Engineer: The target is a bacterial GST N-terminal domain-containing protein: MSETQEVTVYSRNHCPYCDQVKKYLQTNNIEYVEKNVELNEAFAEELWNMGMQSVPVTVIGENKILGMNVTKFKQVLNL

The starting antibody Fv, numbered sequentially along each chain, is: VH: EVQLVQSGAEVKKPGSSVKVSCKASGGTFRKYLFSWVRQAPGQGLEWMGVIFPAVGFTNYAQKFQGRVTITADESTSTAYMELSSLRSEDTAVYYCARTDAISGYTISWGQGTLVTVSS VL: NFMLTQPHSVSESPGKTVTISCTRSSGKIVYVPNQWYQQRPGSAPTTVIYEANKRPSGVPDRFSGSIDSSSNSASLTISGLKTEDEADYYCQSVDDERIATVFGGGTKLTVL

Here is the predicted structure of the unmutated complex.
């Protein structure tokens, strides 16, 4: 049995790929925390400290997933 | 208007180092990331590395790891690229590029700096 | 690690349409940002497409970008081709595992 991992989605307003990621997680009953980088500069700085220059970025444990990468989501979430 | 002005052309000997500057105007400096890209004569674009000045994060292409250092000075709105242990194959035009660090849109490129490495 | 493969050159007549392809060798091109740059002889590159299909302010709407997931490729399409469009064109993608930028080899567009 794998341990429950916190899932964080870095997003912005008017972001179709961000909406796709959130929908994918919701459809698969994965709880997540959303960090909208337009609402809080600290969230943008977290993103930049990972070397990421766009959203969405989904962080699951040590994994950082850029975009709507279904293959990576399935692998990391054991779906 | 966002503009990037680079330092002038340089002629270097093998084994030496070069430091190219890229002065930015327009916008808020910390909201951008800066990339360095080179182009050897008759060749394509080659990514060297990036800096996120707001947080000091850097990453370098594996090919240049250990020889390149990218820095930024917010007080002067200037990014720098230093390449050491120069070889003849490092002869190229070196470009800086400024990218919006949220959207990933590259807003502007510098005019380029020719670095010639010859005996 | 992956490559972006572009044709070395393409040519077409003024007023016609040209499409420049960019094929990613591994990993999905659709999952990461894709950009296109124009470089005229003797000049620095400029951005003509970002985020696969968006145009910067000042870029004519005859420039368009698209992604084809089945062939794992991006395309730059220039309609109403003009002599000033004669340039080198580079595609760009991201290695999301290494947080690195990758350029295609470039395509020389000749307008005859």
């Amino acid at each position: 049995m794998s341990e429950t991992q916190e899932v964080t989605v870095y997003s912005r307003n008017h972001c179709p790929y961000c909406d796709q990621v959130k929908k994918y997680l919701q459809t698969n009953n994965i709880e997540y925390v959303e960090k909208n980088v337009e609402l809080n500069e600290a969230f943008a700085e977290e993103l930049w400290n990972m070397g990421m220059q766009s959203v969405p970025v989904t962080v699951i444990g040590e994994n950082k997933i850029l975009g709507m990468n279904v293959t990576k989501f399935k692998q990391v979430l054991n779906l | 208007e966002v503009q990037l002005v680079q330092s002038g052309a340089e002629v270097k000997k093998p084994g030496s180092s070069v430091k190219v500057s890229c002065k930015a105007s327009g916008g808020t400096f910390r909201k951008y990331l800066f990339s360095w890209v080179r182009q050897a004569p008759g060749q394509g674009l080659e990514w060297m590395g990036v800096i996120f000045p707001a947080v000091g994060f850097t990453n370098y292409a594996q090919k240049f790891q250990g020889r390149v250092t990218i820095t930024a000075d917010e007080s002067t709105s200037t990014a720098y690229m230093e390449l050491s242990s120069l070889r003849s194959e490092d002869t190229a035009v070196y470009y800086c590029a400024r990218t919006d660090a949220i959207s990933g849109y590259t807003i502007s490129w510098g005019q380029g700096t020719l670095v010639t490495v010859s005996s | 690690n992956f490559m972006l493969t572009q044709p070395h050159s393409v040519s077409e007549s003024p007023g016609k349409t040209v499409t420049i392809s960019c094929t990613r060798s591994s990993g999905k091109i659709v999952y990461v940002p894709n950009q296109w740059y124009q470089q005229r002889p003797g000049s620095a590159p400029t951005t003509v497409i970002y985020e696969a299909n968006k145009r910067p302010s000042g870029v004519p709407d005859r420039f368009s970008g698209s992604i084809d997931s089945s062939s794992n490729s991006a395309s730059l399409t220039i309609s109403g081709l003009k002599t000033e469009d004669e340039a080198d064109y580079y595609c760009q993608s991201v290695d999301d595992e290494r947080i690195a930028t990758v350029f295609g080899g470039g395509t020389k567009l000749t307008v005859l």

Analyst: Every structure and outcome here is a model's prediction, untested by experiment.

Engineer: What happens with heavy R30Y and light P33R?

Analyst: The pair is strongly disfavored by the calculation. Originally, heavy Arg30 forms salt bridges with target Glu41 and Glu45, while light Pro33 grazes target Ser54. The variant cannot be placed reliably, so lost charge pairing and an altered light-chain loop are only possible explanations.

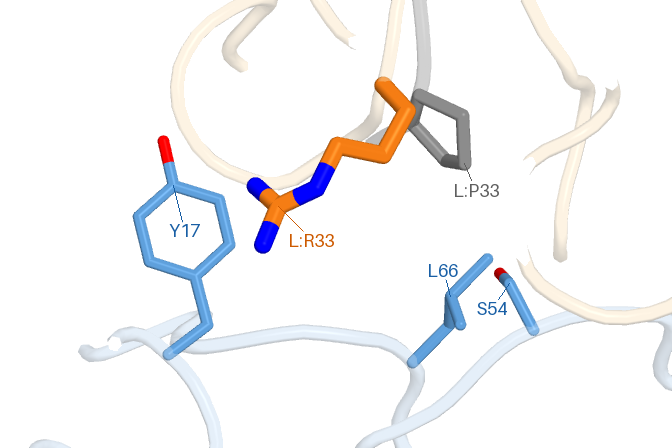
Light P33R is overlaid on the earlier pose near target Tyr17, Ser54 and Leu66, with the old side chain gray, the new one orange and target residues blue. Only one of the repeated predictions is pictured each time, with dashes for its possible hydrogen bonds; some don't hold up in repeat predictions, and the text doesn't count them.

Engineer: How does heavy L33F fare?

Analyst: It outperforms the start in silico and becomes the running best. Both leucine and phenylalanine rest against target Gln53, so the ring probably offers a broader surface to the same partner.

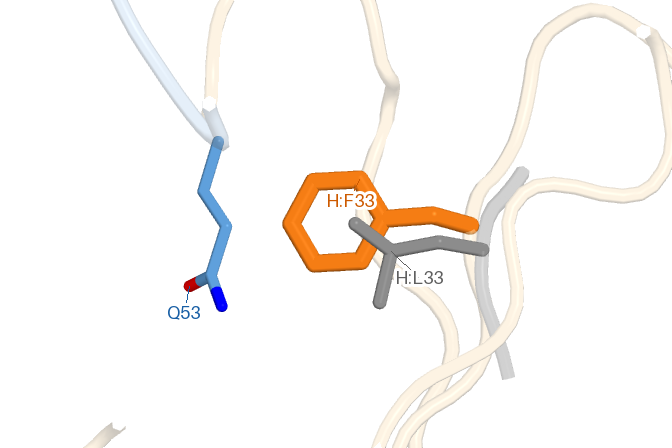
Heavy L33F is shown beside target Gln53.

Engineer: What about heavy F52L?

Analyst: That swap is expected to reduce affinity sharply and is dropped. Heavy Phe52, in CDR-H2, nestles against target Trp48, Gly51, Met52 and Gln53. No dependable pose emerges with leucine, which suggests that this patch needs the ring's size and flatness as well as hydrophobicity.

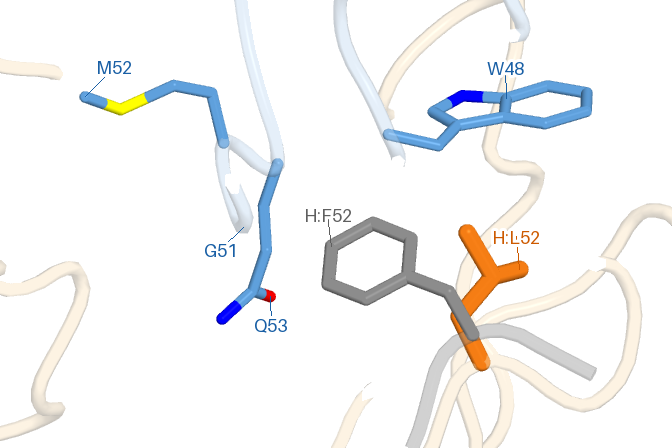
Heavy F52L is shown with target Trp48, Gly51, Met52 and Gln53.

Engineer: And light V32Y with light I99N?

Analyst: The calculation favors this variant, and both swaps carry forward. Light Tyr32 keeps valine's contact with target Leu66 and adds hydrogen bonds to target Asn69 and, through its own backbone, target Tyr17. Light Asn99 stays against target Met52 but gives up isoleucine's contact with Gly51. Nearby, light Val30 loses its bond to target Tyr17, while bonds appear elsewhere to target Arg12 and His14. The added polar contacts may help, though neither swap is tested alone.

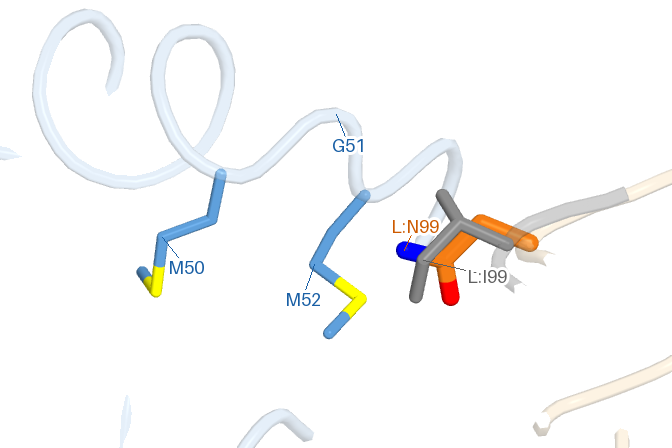
Light I99N appears with target Met50, Gly51 and Met52.

Engineer: What does light E51W do?

Analyst: It underperforms the running best in silico. Light Glu51 forms a salt bridge with target Arg12, whereas tryptophan lies against target Arg12, Cys15, Pro16 and Tyr17. The hydrogen bonds from heavy Ser103 to target Arg12 and from light Lys54 to target His14 also disappear. Extra surface apparently cannot replace those polar interactions, so glutamate stays.

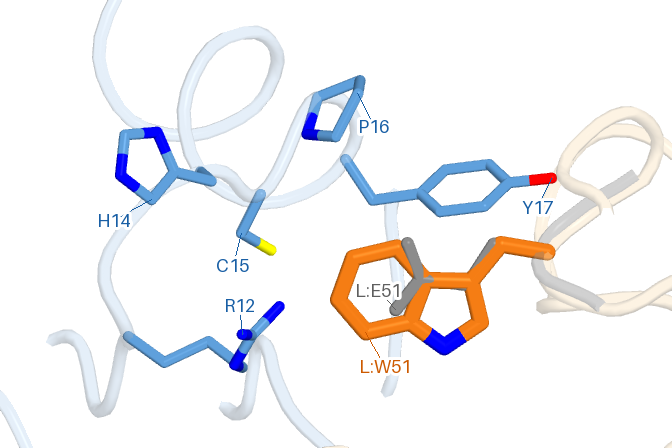
Light E51W is drawn with target Arg12 and His14 through Tyr17.

Engineer: Suppose light A52V is paired with light D96Q.

Analyst: That is expected to reduce affinity, and neither is kept. Light Ala52 only brushes target Tyr17, as light Asp96 does target Asn69. Valine makes fuller contact with that tyrosine, and glutamine hydrogen-bonds to the backbone of target Lys64 and Leu66. However, contacts elsewhere with target Arg12, Pro16 and Glu38 are lost, which may outweigh the gains.

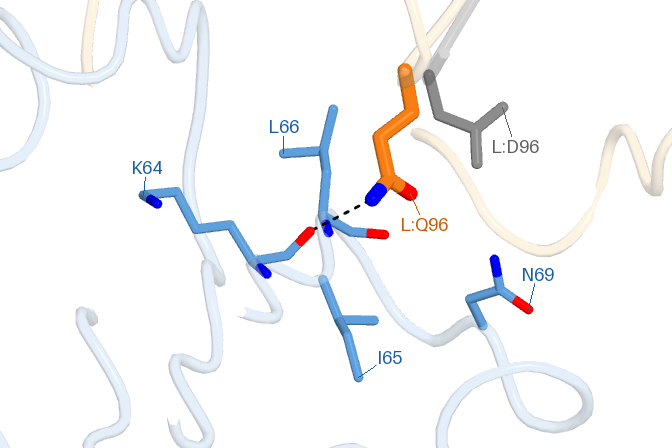
Light D96Q is shown with target Lys64, Ile65, Leu66 and Asn69.

Engineer: How about light Y31L?

Analyst: The calculation heavily disfavors it, so tyrosine remains. Light Tyr31, in CDR-L1, lies along target Met68, Asn69 and Val70, bonding backbone to backbone with Met68 and also hydrogen-bonding to target Thr71. Leucine lacks the ring and hydroxyl, but without a trustworthy pose the cause is uncertain.

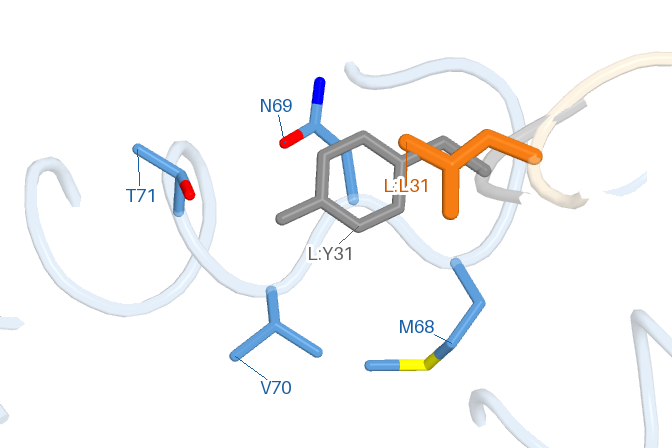
Light Y31L appears beside target Met68 through Thr71.

Engineer: What comes of heavy R30N plus heavy V55N?

Analyst: The variant underperforms badly in silico and is set aside. Heavy Asn30 finds no stable partner in place of arginine's bridges to target Glu41 and Glu45. Heavy Val55 sits against target Glu45, Trp48 and Asn49, while asparagine merely skims the latter two. Heavy Phe52 also loses target Gly51 through Gln53. Together, the swaps seem to loosen the hold on this helix and the loop after it.

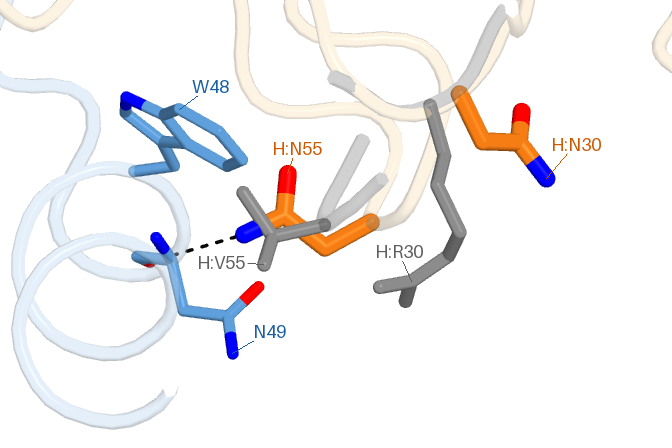
Heavy V55N and R30N are shown with target Trp48 and Asn49, with the old binder overlaid on the new pose.

Engineer: And heavy F52I with heavy I102F?

Analyst: They are expected to reduce affinity greatly, leaving the running best unchanged. Of phenylalanine's partners, heavy Ile52 retains only target Trp48. In CDR-H3, heavy Ile102 touches target Val37 and Glu38, while its replacement reaches target Arg12, Val37, Ala44 and Trp48 and makes a backbone bond with target Val55. Given heavy F52L, losing the ring at 52 is a plausible cause, though this pair cannot establish it.

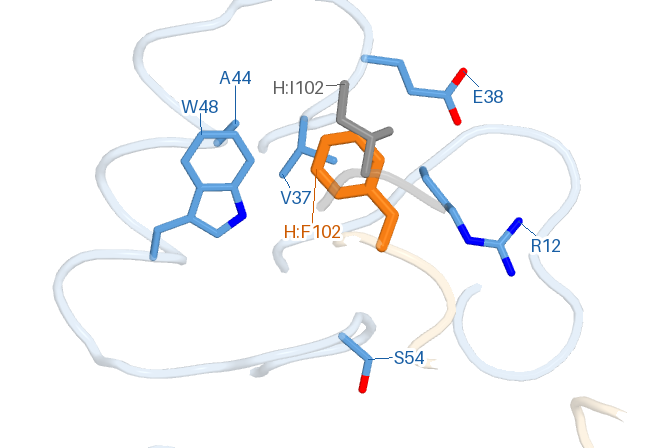
Heavy I102F is drawn with target Arg12, Val37, Glu38, Ala44 and Trp48.

Engineer: What about heavy F57R alongside light Y31G?

Analyst: The variant performs about the same in silico and is not adopted. Heavy Phe57 covers target Asn49 through Gly51; arginine keeps the Gly51 contact and hydrogen-bonds to the Asn49 backbone. Light Gly31 loses tyrosine's packing and its bonds to target Thr71, but keeps the backbone bond to target Met68 and gains one to target Tyr17. Glycine may fit where leucine does not, or arginine may offset a loss.

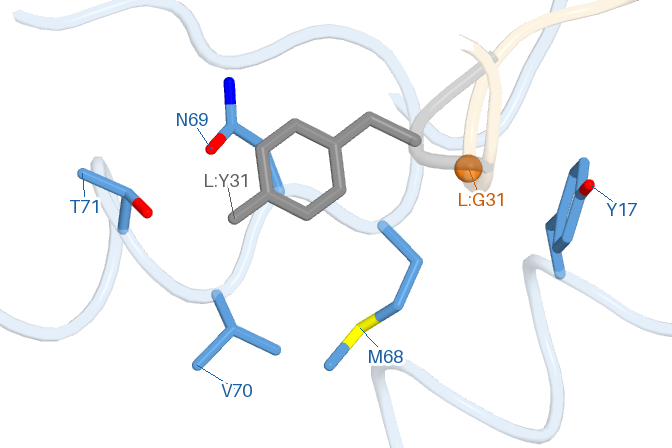
Light Y31G is shown with target Tyr17 and Met68 through Thr71.

Engineer: How do heavy I102L and light Y32D fare?

Analyst: They are strongly disfavored by the calculation and are discarded. Beforehand, heavy Ile102 meets target Val37 and Glu38, and light Tyr32 engages target Tyr17, Leu66 and Asn69. A charge beside that leucine could be costly, but the variant's placement is too uncertain to tell.

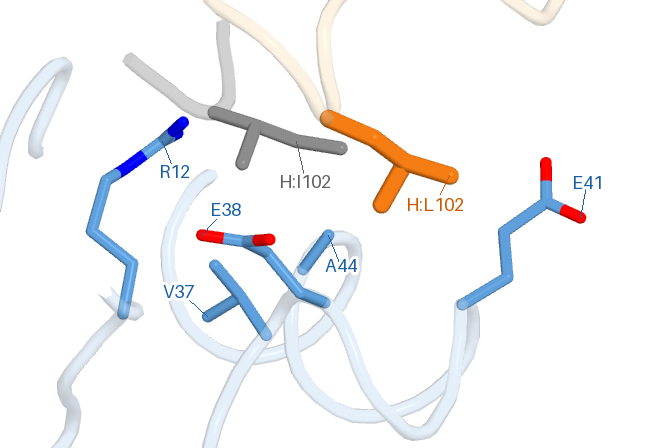
Heavy I102L appears with target Arg12, Val37, Glu38, Glu41 and Ala44.

Engineer: What if heavy F57R comes with heavy A101G?

Analyst: This combination is expected to enhance affinity and becomes the running best. Heavy Arg57 again trades some of phenylalanine's packing for a bond to the target Asn49 backbone, and heavy Asn59 gains one to the target Gly51 backbone. Heavy Ala101 leans on target Trp48, which glycine scarcely reaches. Backbone carbonyls suit donors such as arginine, and glycine may relax CDR-H3, but their contributions cannot be separated.

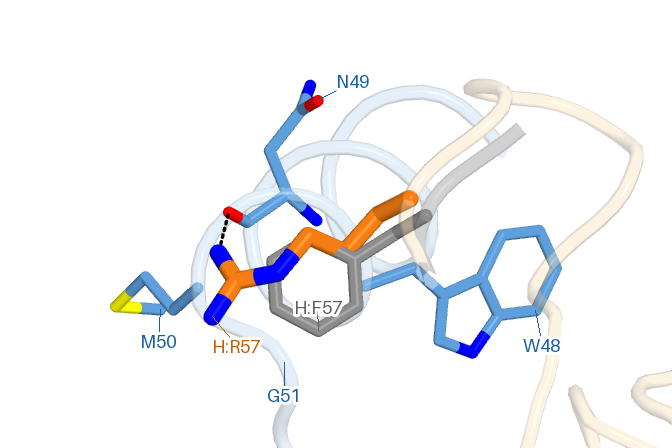
Heavy F57R is shown beside target Trp48 through Gly51.

Engineer: And light A52D with light V94M?

Analyst: The pair outperforms the running best in silico, and both are kept. Light Asp52 presses against target Tyr17 and hydrogen-bonds to it, where alanine hardly made contact. Light Met94 preserves valine's contact with target Leu66 and extends to target Gln53. An acceptor for the tyrosine hydroxyl and a longer, flexible hydrophobic chain could each contribute.

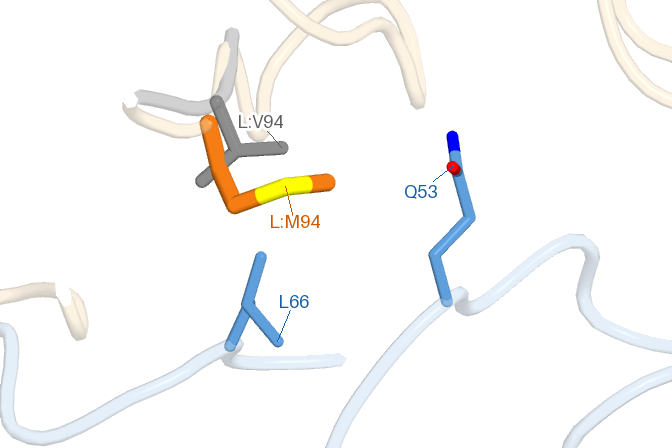
Light V94M is drawn with target Gln53 and Leu66.

Engineer: What follows from heavy I102W and light D52I?

Analyst: The calculation disfavors them, so neither carries forward. Heavy Trp102 gives up isoleucine's contact with target Glu38 and spreads over a wider area, including target Val37, Ala44, Leu47 and Trp48. Light Ile52 still touches target Tyr17 but loses aspartate's hydrogen bond. Either that loss or the cost of fitting tryptophan might be responsible.

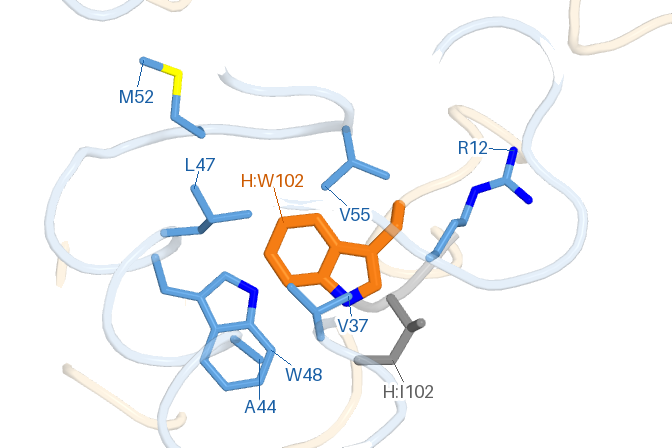
Heavy I102W appears with target Arg12, Val37, Ala44, Leu47, Trp48 and Val55.

Engineer: How about heavy K31F with light E51D?

Analyst: This variant underperforms by a wide margin in silico and is dropped. Heavy Phe31 settles against target Glu41 and Trp48, which lysine only grazes, and light Asp51 retains the salt bridge to target Arg12. Light Asn99 loses a bond to the target Met50 backbone, but the contacts do not explain so large a decline.

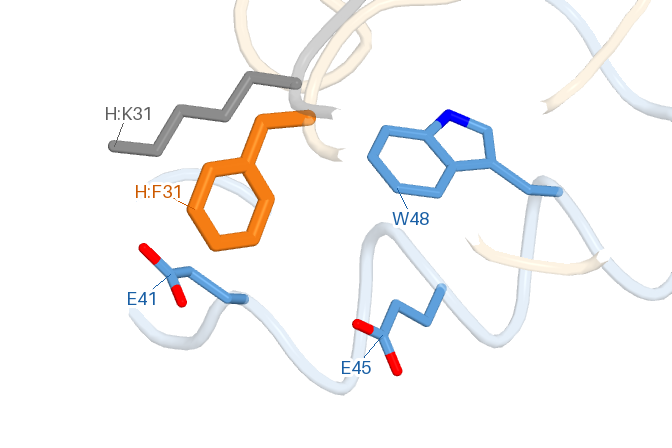
Heavy K31F is shown with target Glu41, Glu45 and Trp48.

Engineer: And heavy V50Y with light Y31V?

Analyst: They are expected to reduce affinity, so the running best stands. Heavy Tyr50 keeps valine's contact with target Gln53 and adds a bond to the target Gly51 backbone. Light Val31 holds the backbone bond to target Met68 but loses target Val70 and Thr71, while light Tyr32 loses its bond to target Asn69. A looser CDR-L1 may outweigh the gains elsewhere.

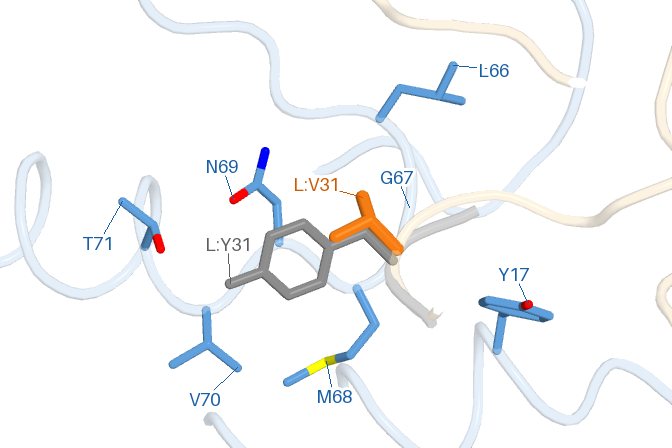
Light Y31V is drawn with target Tyr17 and Leu66 through Thr71.

Engineer: Which design is best overall?

Analyst: The one carrying heavy L33F, F57R and A101G with light V32Y, A52D, V94M and I99N. It far outperforms the start in silico, and its interface is predicted with confidence. Its sequence is: VH: EVQLVQSGAEVKKPGSSVKVSCKASGGTFRKYFFSWVRQAPGQGLEWMGVIFPAVGRTNYAQKFQGRVTITADESTSTAYMELSSLRSEDTAVYYCARTDGISGYTISWGQGTLVTVSS VL: NFMLTQPHSVSESPGKTVTISCTRSSGKIVYYPNQWYQQRPGSAPTTVIYEDNKRPSGVPDRFSGSIDSSSNSASLTISGLKTEDEADYYCQSMDDERNATVFGGGTKLTVL

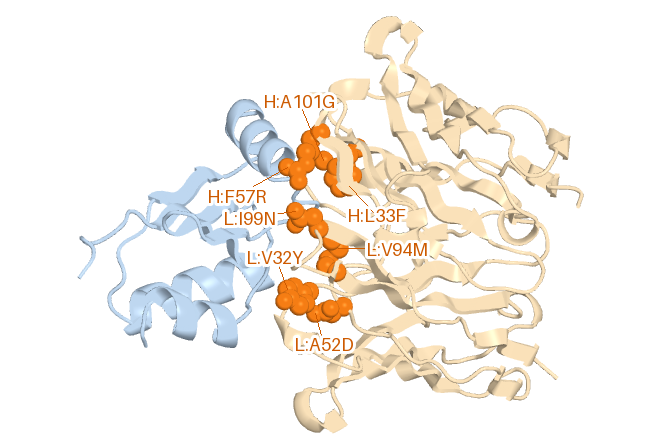
The whole final complex shows the target in pale blue and the binder in pale orange, with side chains that differ from the start as orange spheres.

Engineer: What does this target want from a binder?

Analyst: From single swaps, the predictions favor phenylalanine at heavy 52 against target Trp48 and the following loop, phenylalanine at heavy 33 against target Gln53, and glutamate at light 51 opposite target Arg12. They also prefer tyrosine to leucine at light 31, although glycine is tolerated alongside heavy Arg57.

Less directly, paired swaps support heavy Arg30 facing the target's acidic helix, heavy Val55 against that helix, and heavy Arg57 bonding to target backbone, accompanied by heavy Gly101. On the light chain, they favor Tyr32 with Asn99 and Asp52 with Met94, combining hydrogen bonds to target Tyr17 and Asn69 with hydrophobic cover for target Leu66.

The predictions argue against branched aliphatic residues at heavy 52 or light 31, and against trading salt bridges or hydrogen bonds for bulk, since several disfavored variants have a new side chain that touches more of the target.